Minibinder variants against a YbjN domain-containing protein

The target was a YbjN domain-containing protein from a Geodermatophilaceae bacterium.

Target sequence: MTDPRAVVQAALSEVTDAPLVTDEEGDQTFVVDGVPAFIQHGRLGADVNLLTLTCLAASGQPLSPALDRWVHERNAAMLLGGIVLLTGPEATADVLVRYCLPSDSLDAARLRSVLLPVIAAASDVRRELVAWQAERI

Starting binder sequence: DDDDDDAFRRIRRRRRRIFDLLEFANDYIEEHEDDDDDDEAIDVFRILQLLLFFEIIFGIDLTEEIRPLVEILRDNNPDFRDPLIDIFLD

Computed backbone of the complex, before any changes:
């Protein structure tokens, strides 16, 4: 029985800007290329353990049909993971890149090979979104 | 950035609450699934479990869908109280 948090630690130890932090609730937080991210672990009933990755590509973005369209089109180019807009007050949204996978029987190398592309995509989304917003002004 | 830090903390806290509530629902269902008594709360917990699962899997905010179930369960289950459910009752 391998602790999935230890597998995450091993998978990401050489990738994060600073050492990954695991809190008392088992949440793992880190930053890669300036993108803050967290991994949470949970059970989806008796038979399935789950690992979720959430990367904050941008916060407080003004909602607009143009942003919705940009996200829709960018999502079509995602190999793994996806972009989610979480709407907030005053017509703003946070732009997240997220991924979710079953965590039973993972090893660090396999986990790294699926998480790194998602984290890299989050970094790309942050950079591309900044450029796209700058071009609109 | 202070705005990024606030959003990061808020989003992470909500998702932790979602996982905690899912764990509560899982435990309730497991403890009561073999009862021959007609426990209508178990049916509500099963629907809640599904919604929490969808929010986790798809990364979306299902507060408006979850709130009615939480209110029903709070009214009928004294152990089902703050801080477990406070994010849905605002």
């Amino acid at each position: 029985m391998t602790d999935p948090r230890a597998v995450v630690q091993a998978a990401l130890s050489e990738v994060t800007d600073a050492p990954l932090v695991t809190d008392e609730e088992g949440d793992q937080t880190f930053v890669v290329d300036g993108v803050p991210a967290f991994i949470q672990h949970g059970r989806l009933g008796a038979d399935v353990n789950l690992l979720t990755l959430t990367c904050l590509a941008a916060s407080g973005q003004p909602l607009s049909p143009a942003l919705d369209r940009w996200v829709h089109e960018r999502n079509a180019a995602m190999l793994l993971g996806g972009i989610v807009l979480l709407t907030g007050p005053e017509a703003t949204a946070d732009v997240l890149v997220r991924y979710c996978l079953p965590s039973d029987s993972l090893d660090a190398a396999r986990l790294r090979s699926v998480l790194l592309p998602v984290i890299a995509a989050a970094s790309d989304v942050r950079r591309e979104l900044v450029a796209w917003q700058a071009e609109r002004i | 950035d202070d705005d990024d830090d606030d959003a990061f903390r808020r989003i992470r806290r909500r998702r932790r609450r979602i996982f905690d509530l899912l764990e509560f629902a899982n435990d309730y269902i497991e403890e009561h699934e073999d009862d021959d008594d007609d426990d209508e709360a178990i049916d509500v917990f099963r629907i809640l479990q599904l919604l929490l699962f969808f929010e986790i899997i798809f990364g979306i905010d299902l507060t408006e869908e979850i709130r009615p179930l939480v209110e029903i369960l709070r009214d009928n289950n004294p152990d089902f109280r703050d801080p477990l459910i406070d994010i849905f009752l605002d």

Nothing was measured in the laboratory; all structures and effects on binding are computed predictions.

(1) The starting design served as the first lead, and the first swap was I87->R. Binder residue I87, in helix 4, had no stable contact with the target. Per the model, binding moved neither up nor down. The arginine also made no stable contact, so the new charge probably lay too far from the interface to matter. The swap was not kept.

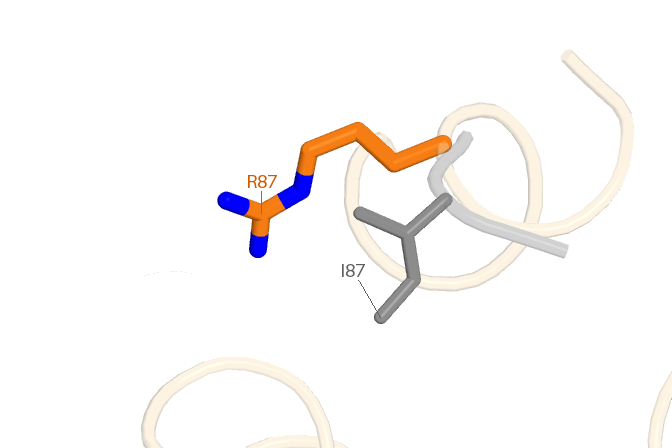
The I87->R site, with the old binder laid onto the new pose and no target residue near enough to draw; close-ups show the old side chain in gray, the new one in orange and target residues in blue. In every panel, a dashed line is a polar contact in that particular model; the text follows the consensus of the predictions, so the two can differ.

(2) G59->A added a methyl group in a binder loop, where the glycine had only grazed target V84, L86 and R98. The binder bearing it was predicted to stick about as well as the current lead. A59 rested against target G82, and binder R14 reached target L86. However, binder R14 and R15 both came near the like charge of target R98, and binder F19 left target Q40 and H41. These gains and losses may have cancelled. The lead was unchanged.

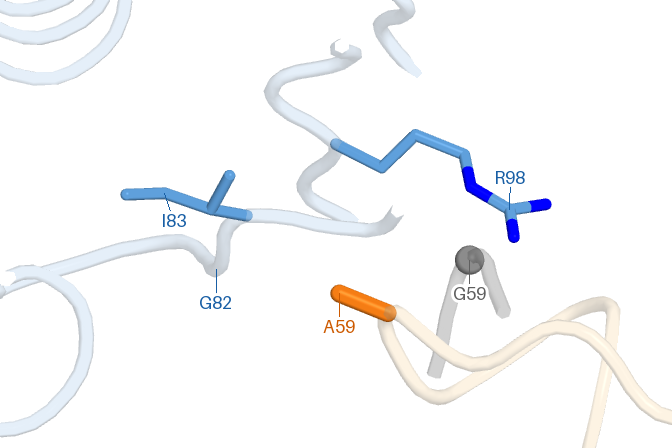
G59->A with target G82, I83 and R98, the old binder laid onto the new pose.

(3) R16->A and F19->Y were made together in binder helix 1. R16 had formed salt bridges with target E25 and D27, while F19 had lain across target Q40, H41, G42 and T52. Given both swaps, the variant was expected to fall short of the current lead in binding. A16 only brushed target Q40, Y19 kept Q40 and G42 but not H41 or T52, and binder R12 lost its backbone hydrogen bond with Q40. Removing a positive charge from an acidic patch could explain the decline, as could a poor fit for the tyrosine hydroxyl. The two effects could not be separated, and neither swap was kept.

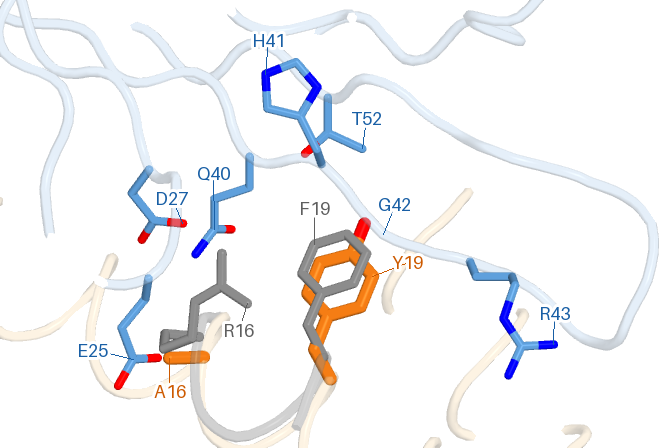
R16->A and F19->Y with target E25, D27, Q40, H41, G42, R43 and T52.

(4) F53->S replaced an aromatic ring in binder helix 2 that had leaned on target L44. Relative to the current lead, modelled binding moved upward. The serine still touched L44, and binder I57 now reached that leucine too. The smaller side chain may have made room for I57 to settle against it, giving a better fit despite the loss of hydrophobic bulk. This variant became the current lead.

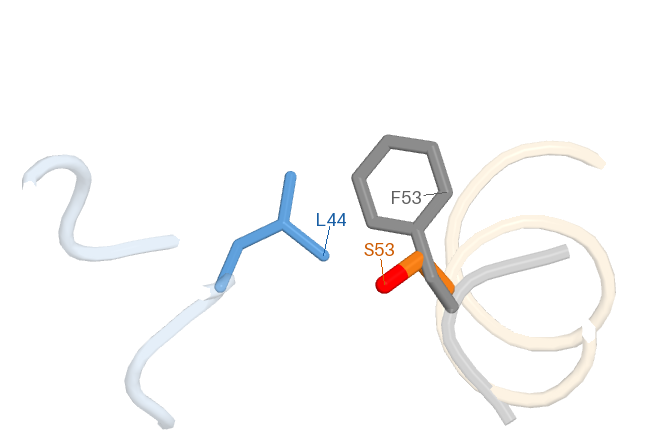
F53->S with target L44.

(5) The next variant combined I11->M in binder helix 1 with F58->L in helix 2. I11 had sat among target F38, L86, D94 and L96, whereas F58 had only skimmed target V84 and R98. This binder was predicted to stick far worse than the current lead. M11 kept F38, L86 and L96 and exchanged D94 for L56, while L58 had no lasting contact. Binder I57 lost its backbone hydrogen bond with target R98, and binder R15 pressed against that same arginine. Flexible methionine may have filled the hydrophobic patch less well than branched isoleucine, or losing the F58 ring may have unsettled helix 2. Neither swap was tested alone, and both were dropped.

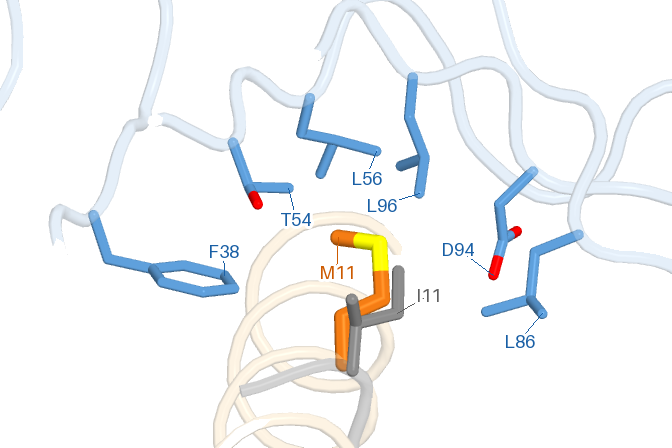
I11->M with target F38, T54, L56, L86, D94 and L96.

(6) R14->H changed a position in binder helix 1 that had no persistent target contact. The variant was expected to roughly equal the current lead in binding. H14 likewise stayed clear of the target, and the only loss was the contact between binder I57 and target C100. The arginine's charge therefore seemed dispensable. The lead stayed as it was.

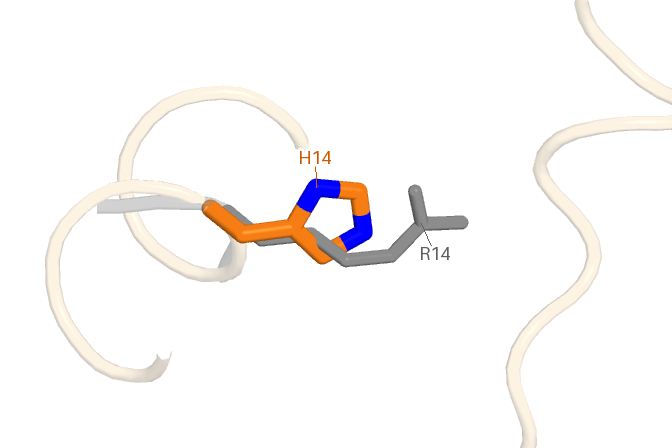
The R14->H site, with no target residue near enough to draw.

(7) R14->H was then paired with R15->Y. Binder R14 had no regular partner, but R15 had rested on target F38 and hydrogen-bonded to target T54. Per the model, binding stayed about level with the current lead. Y15 lay against target L96 and R98 instead, and binder H14 and D61 both touched target L86. The backbone hydrogen bond with R98 passed from binder I57 to I56, and I57 left target C100. The new packing plausibly made up for what the arginine had supplied. The pair was not carried forward.

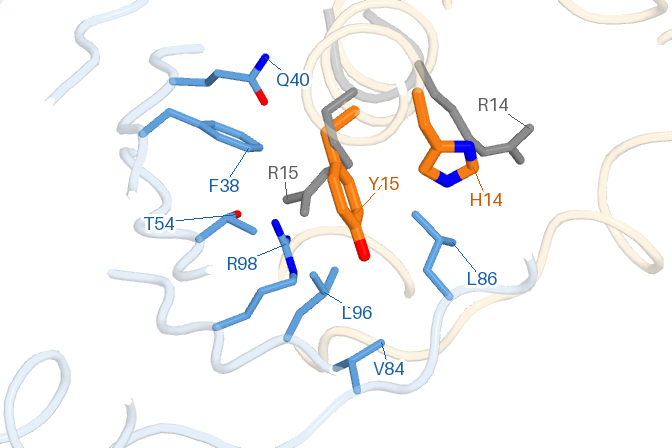
R14->H and R15->Y with target F38, Q40, T54, V84, L86, L96 and R98.

(8) E23->D shortened an acidic side chain in binder helix 1 that had formed a salt bridge with target R43. The resulting binder was predicted to stick about as well as the current lead. D23 scarcely reached R43, binder N26 lost its hydrogen bond to the R43 backbone, and binder F19 left target H41. Binder D20 also moved away from the like charge of target E25. The lost bridge was probably redundant, since binder D27 and E30 also paired with R43. The swap was not adopted.

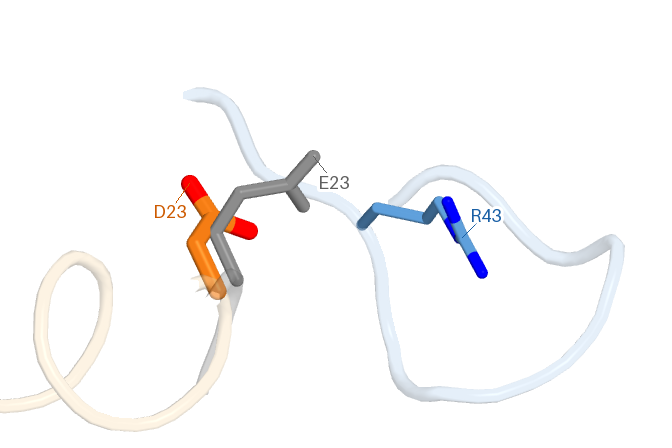
E23->D with target R43.

(9) D20->P and L22->F were introduced together in binder helix 1. D20 had sat close to the like charge of target E25, and L22 had touched target L44. With these swaps, the variant was expected to fall far short of the current lead in binding. P20 had no stable contact, and F22 still met L44. Binder R12 lost its backbone hydrogen bond with target Q40, and binder E23 and N26 lost their polar links to target R43. Proline lacks the amide hydrogen that a helix needs and may have distorted this one, although crowding by the larger F22 could not be excluded. Both swaps were discarded.

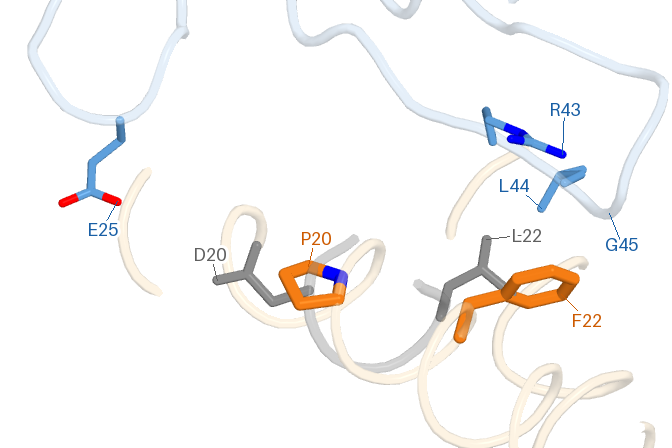
D20->P and L22->F with target E25, R43, L44 and G45.

(10) N26->S shrank a residue of binder helix 1 that had touched target R43 and G45 and hydrogen-bonded to the R43 backbone. Modelled binding showed no clear movement relative to the current lead. S26 retained only G45. Binder R16 gained a hydrogen bond to the backbone of target H41, while binder R15 left target F38 and binder I57 left target C100. The asparagine's hydrogen bond apparently contributed little, or its loss was offset. The lead was retained.

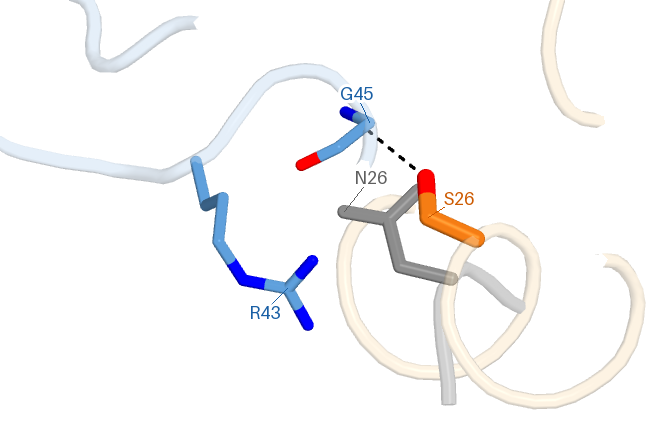
N26->S with target R43 and G45.

(11) I57->Y placed a ring in binder helix 2, where isoleucine had touched target L44 and C100 and made a backbone hydrogen bond with target R98. The binder carrying it was predicted to stick worse than the current lead. Y57 preserved the hydrogen bond and the C100 contact but no longer met L44. A long, flat tyrosine probably could not fit between these residues as the compact isoleucine had. That reading agreed with variant 4, in which I57 reached L44 and predicted binding rose. The swap was set aside.

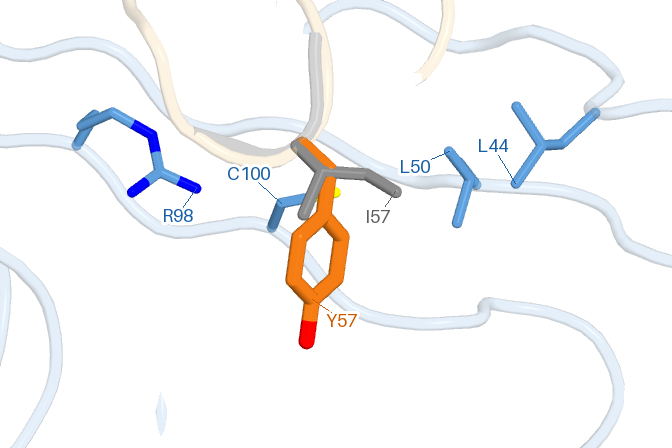
I57->Y with target L44, L50, R98 and C100.

(12) Q49->T altered a residue of binder helix 2 that had only glancing contact with target G45. The variant was expected to match the current lead in binding, more or less. T49 made no stable contact, and binder E23 and N26 both lost their links to target R43. As in variant 8, those links appeared expendable, and position 49 itself seemed peripheral. The lead did not change.

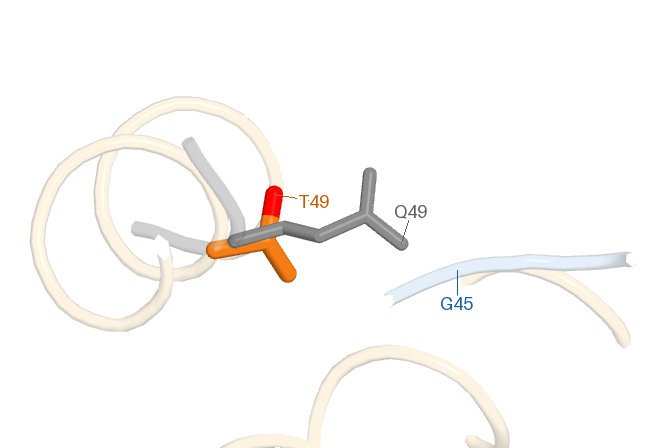
Q49->T with target G45.

(13) A7->Y enlarged a small residue in binder helix 1 that had lightly touched target L56, S59 and D94. According to the model, binding moved downward from the current lead. Y7 lay against S59 and D94 and hydrogen-bonded to D94, and there were new contacts from binder R12 to target D27 and from binder I56 to target R98. However, binder F8 lost target T29, and binder R15 approached the like charge of R98. The bulky ring may have nudged the helix out of its seat, at a cost that the added contacts did not repay. Alanine was retained.

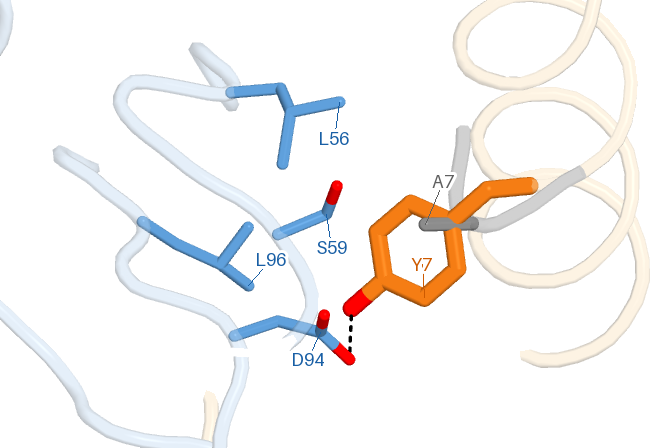
A7->Y with target L56, S59, D94 and L96.

(14) R14->H was combined with N26->L in binder helix 1. R14 had no lasting target contact, while N26 had touched target R43 and G45 and hydrogen-bonded to the R43 backbone. The binder bearing both was predicted to stick better than the current lead. H14 remained out of contact. L26 gave up the hydrogen bond but lay against R43, L44 and G45, and binder R16 gained a hydrogen bond to the backbone of target H41. Since R14->H alone had been neutral in variant 6, the leucine was the likely source of the gain. Serine at position 26 had brought the same R16 bond without benefit, which pointed to hydrophobic contact with L44 as the reason. This variant became the current lead, with both swaps kept.

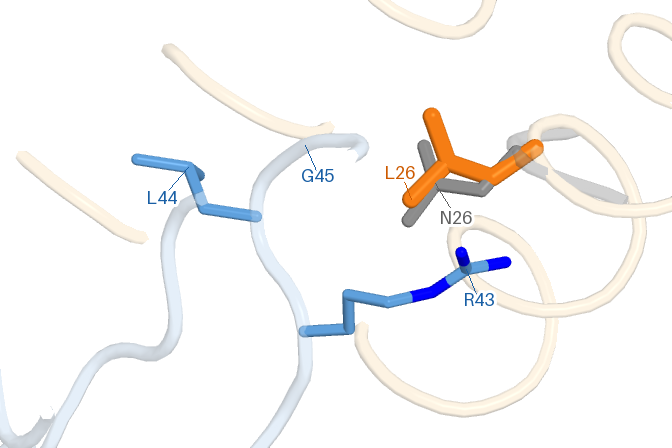
N26->L with target R43, L44 and G45.

(15) R10->F removed an arginine in binder helix 1 that had formed a salt bridge with target D94. The variant was expected to fall far below the current lead in binding. The model could not place it on the target with confidence, so no new contacts could be assigned. Phenylalanine cannot pair with a carboxylate, and the lost bridge may have helped to position the helix, but that explanation remained tentative. The swap was dropped.

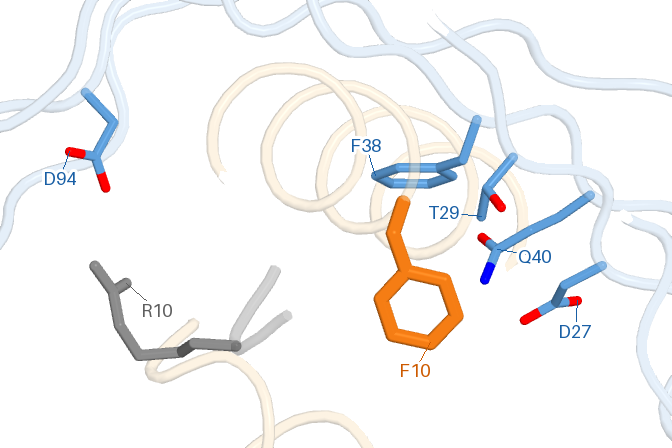
R10->F, with the variant laid onto the earlier design's pose, and target D27, T29, F38, Q40 and D94.

(16) L62->S made a binder loop residue smaller and polar; the leucine had no stable contact with the target. Per the model, binding moved downward relative to the current lead. S62 made no contact either, yet binder D4 lost its salt bridge with target R126, and binder R15 lost its hydrogen bond to target T54. Contacts at position 62 did not explain this. The leucine may have supported the binder's own fold. The swap was not kept.

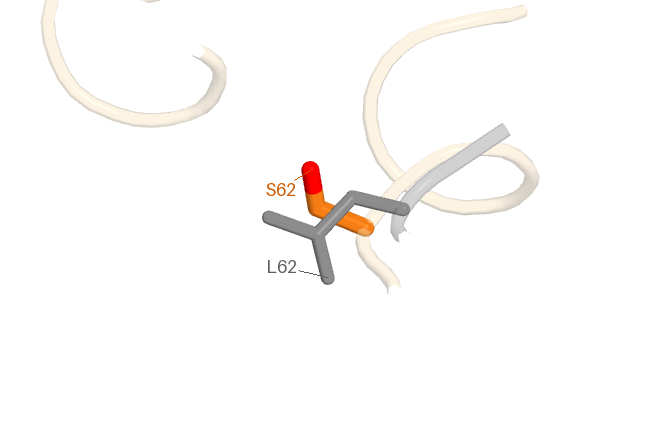
The L62->S site, with no target residue near enough to draw.

The best design overall was variant 14, carrying R14->H, N26->L and F53->S. It was predicted to bind better than the starting design, and its interface was modelled with confidence.

Final binder sequence: DDDDDDAFRRIRRHRRRIFDLLEFALDYIEEHEDDDDDDEAIDVFRILQLLLSFEIIFGIDLTEEIRPLVEILRDNNPDFRDPLIDIFLD

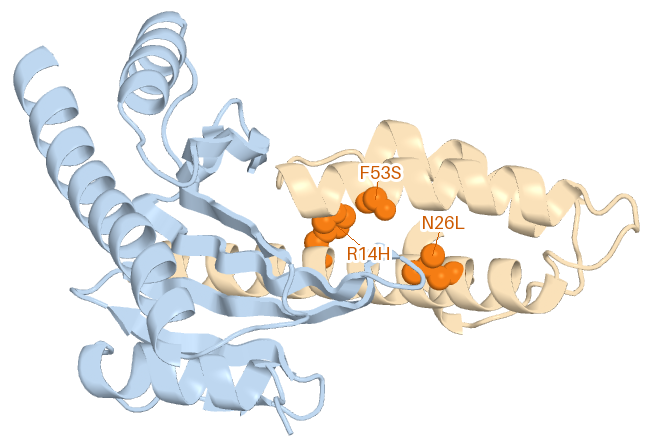
The final complex, with the target in pale blue, the binder in pale orange and the side chains that differ from the start as orange spheres.

Taken together, the predictions favored a binder that laid helix 1 across the target's strands, with hydrophobic side chains at the main contact points. Binder F8 covered target T29, P36, A37, F38 and L56; binder I11 met target F38, L86 and L96; and binder F19 spanned target Q40 to G42 and T52. F8 was never varied, and I11 and F19 were changed only in pairs, so their roles rested mainly on the modelled contacts. Around target L44, the predictions favored aliphatic residues at binder positions 26 and 57, alongside L22, and serine over phenylalanine at 53.

Complementary charges bordered these patches. Binder R10 faced target D94, binder R12 and R16 faced target D23 and D27, binder D4 faced target R126, and binder D27 and E30 faced target R43. Of these, only R10 was replaced alone, at a large predicted cost. Binder positions 14, 15, 23, 49, 59 and 87 tolerated the swaps tried. The predictions argued against aromatic rings at binder positions 7, 10 and 57, and against serine in place of L62, even though that leucine lay outside the interface. They also disfavored the pairs R16->A with F19->Y, I11->M with F58->L, and D20->P with L22->F, the last of which put a proline within the main binding helix.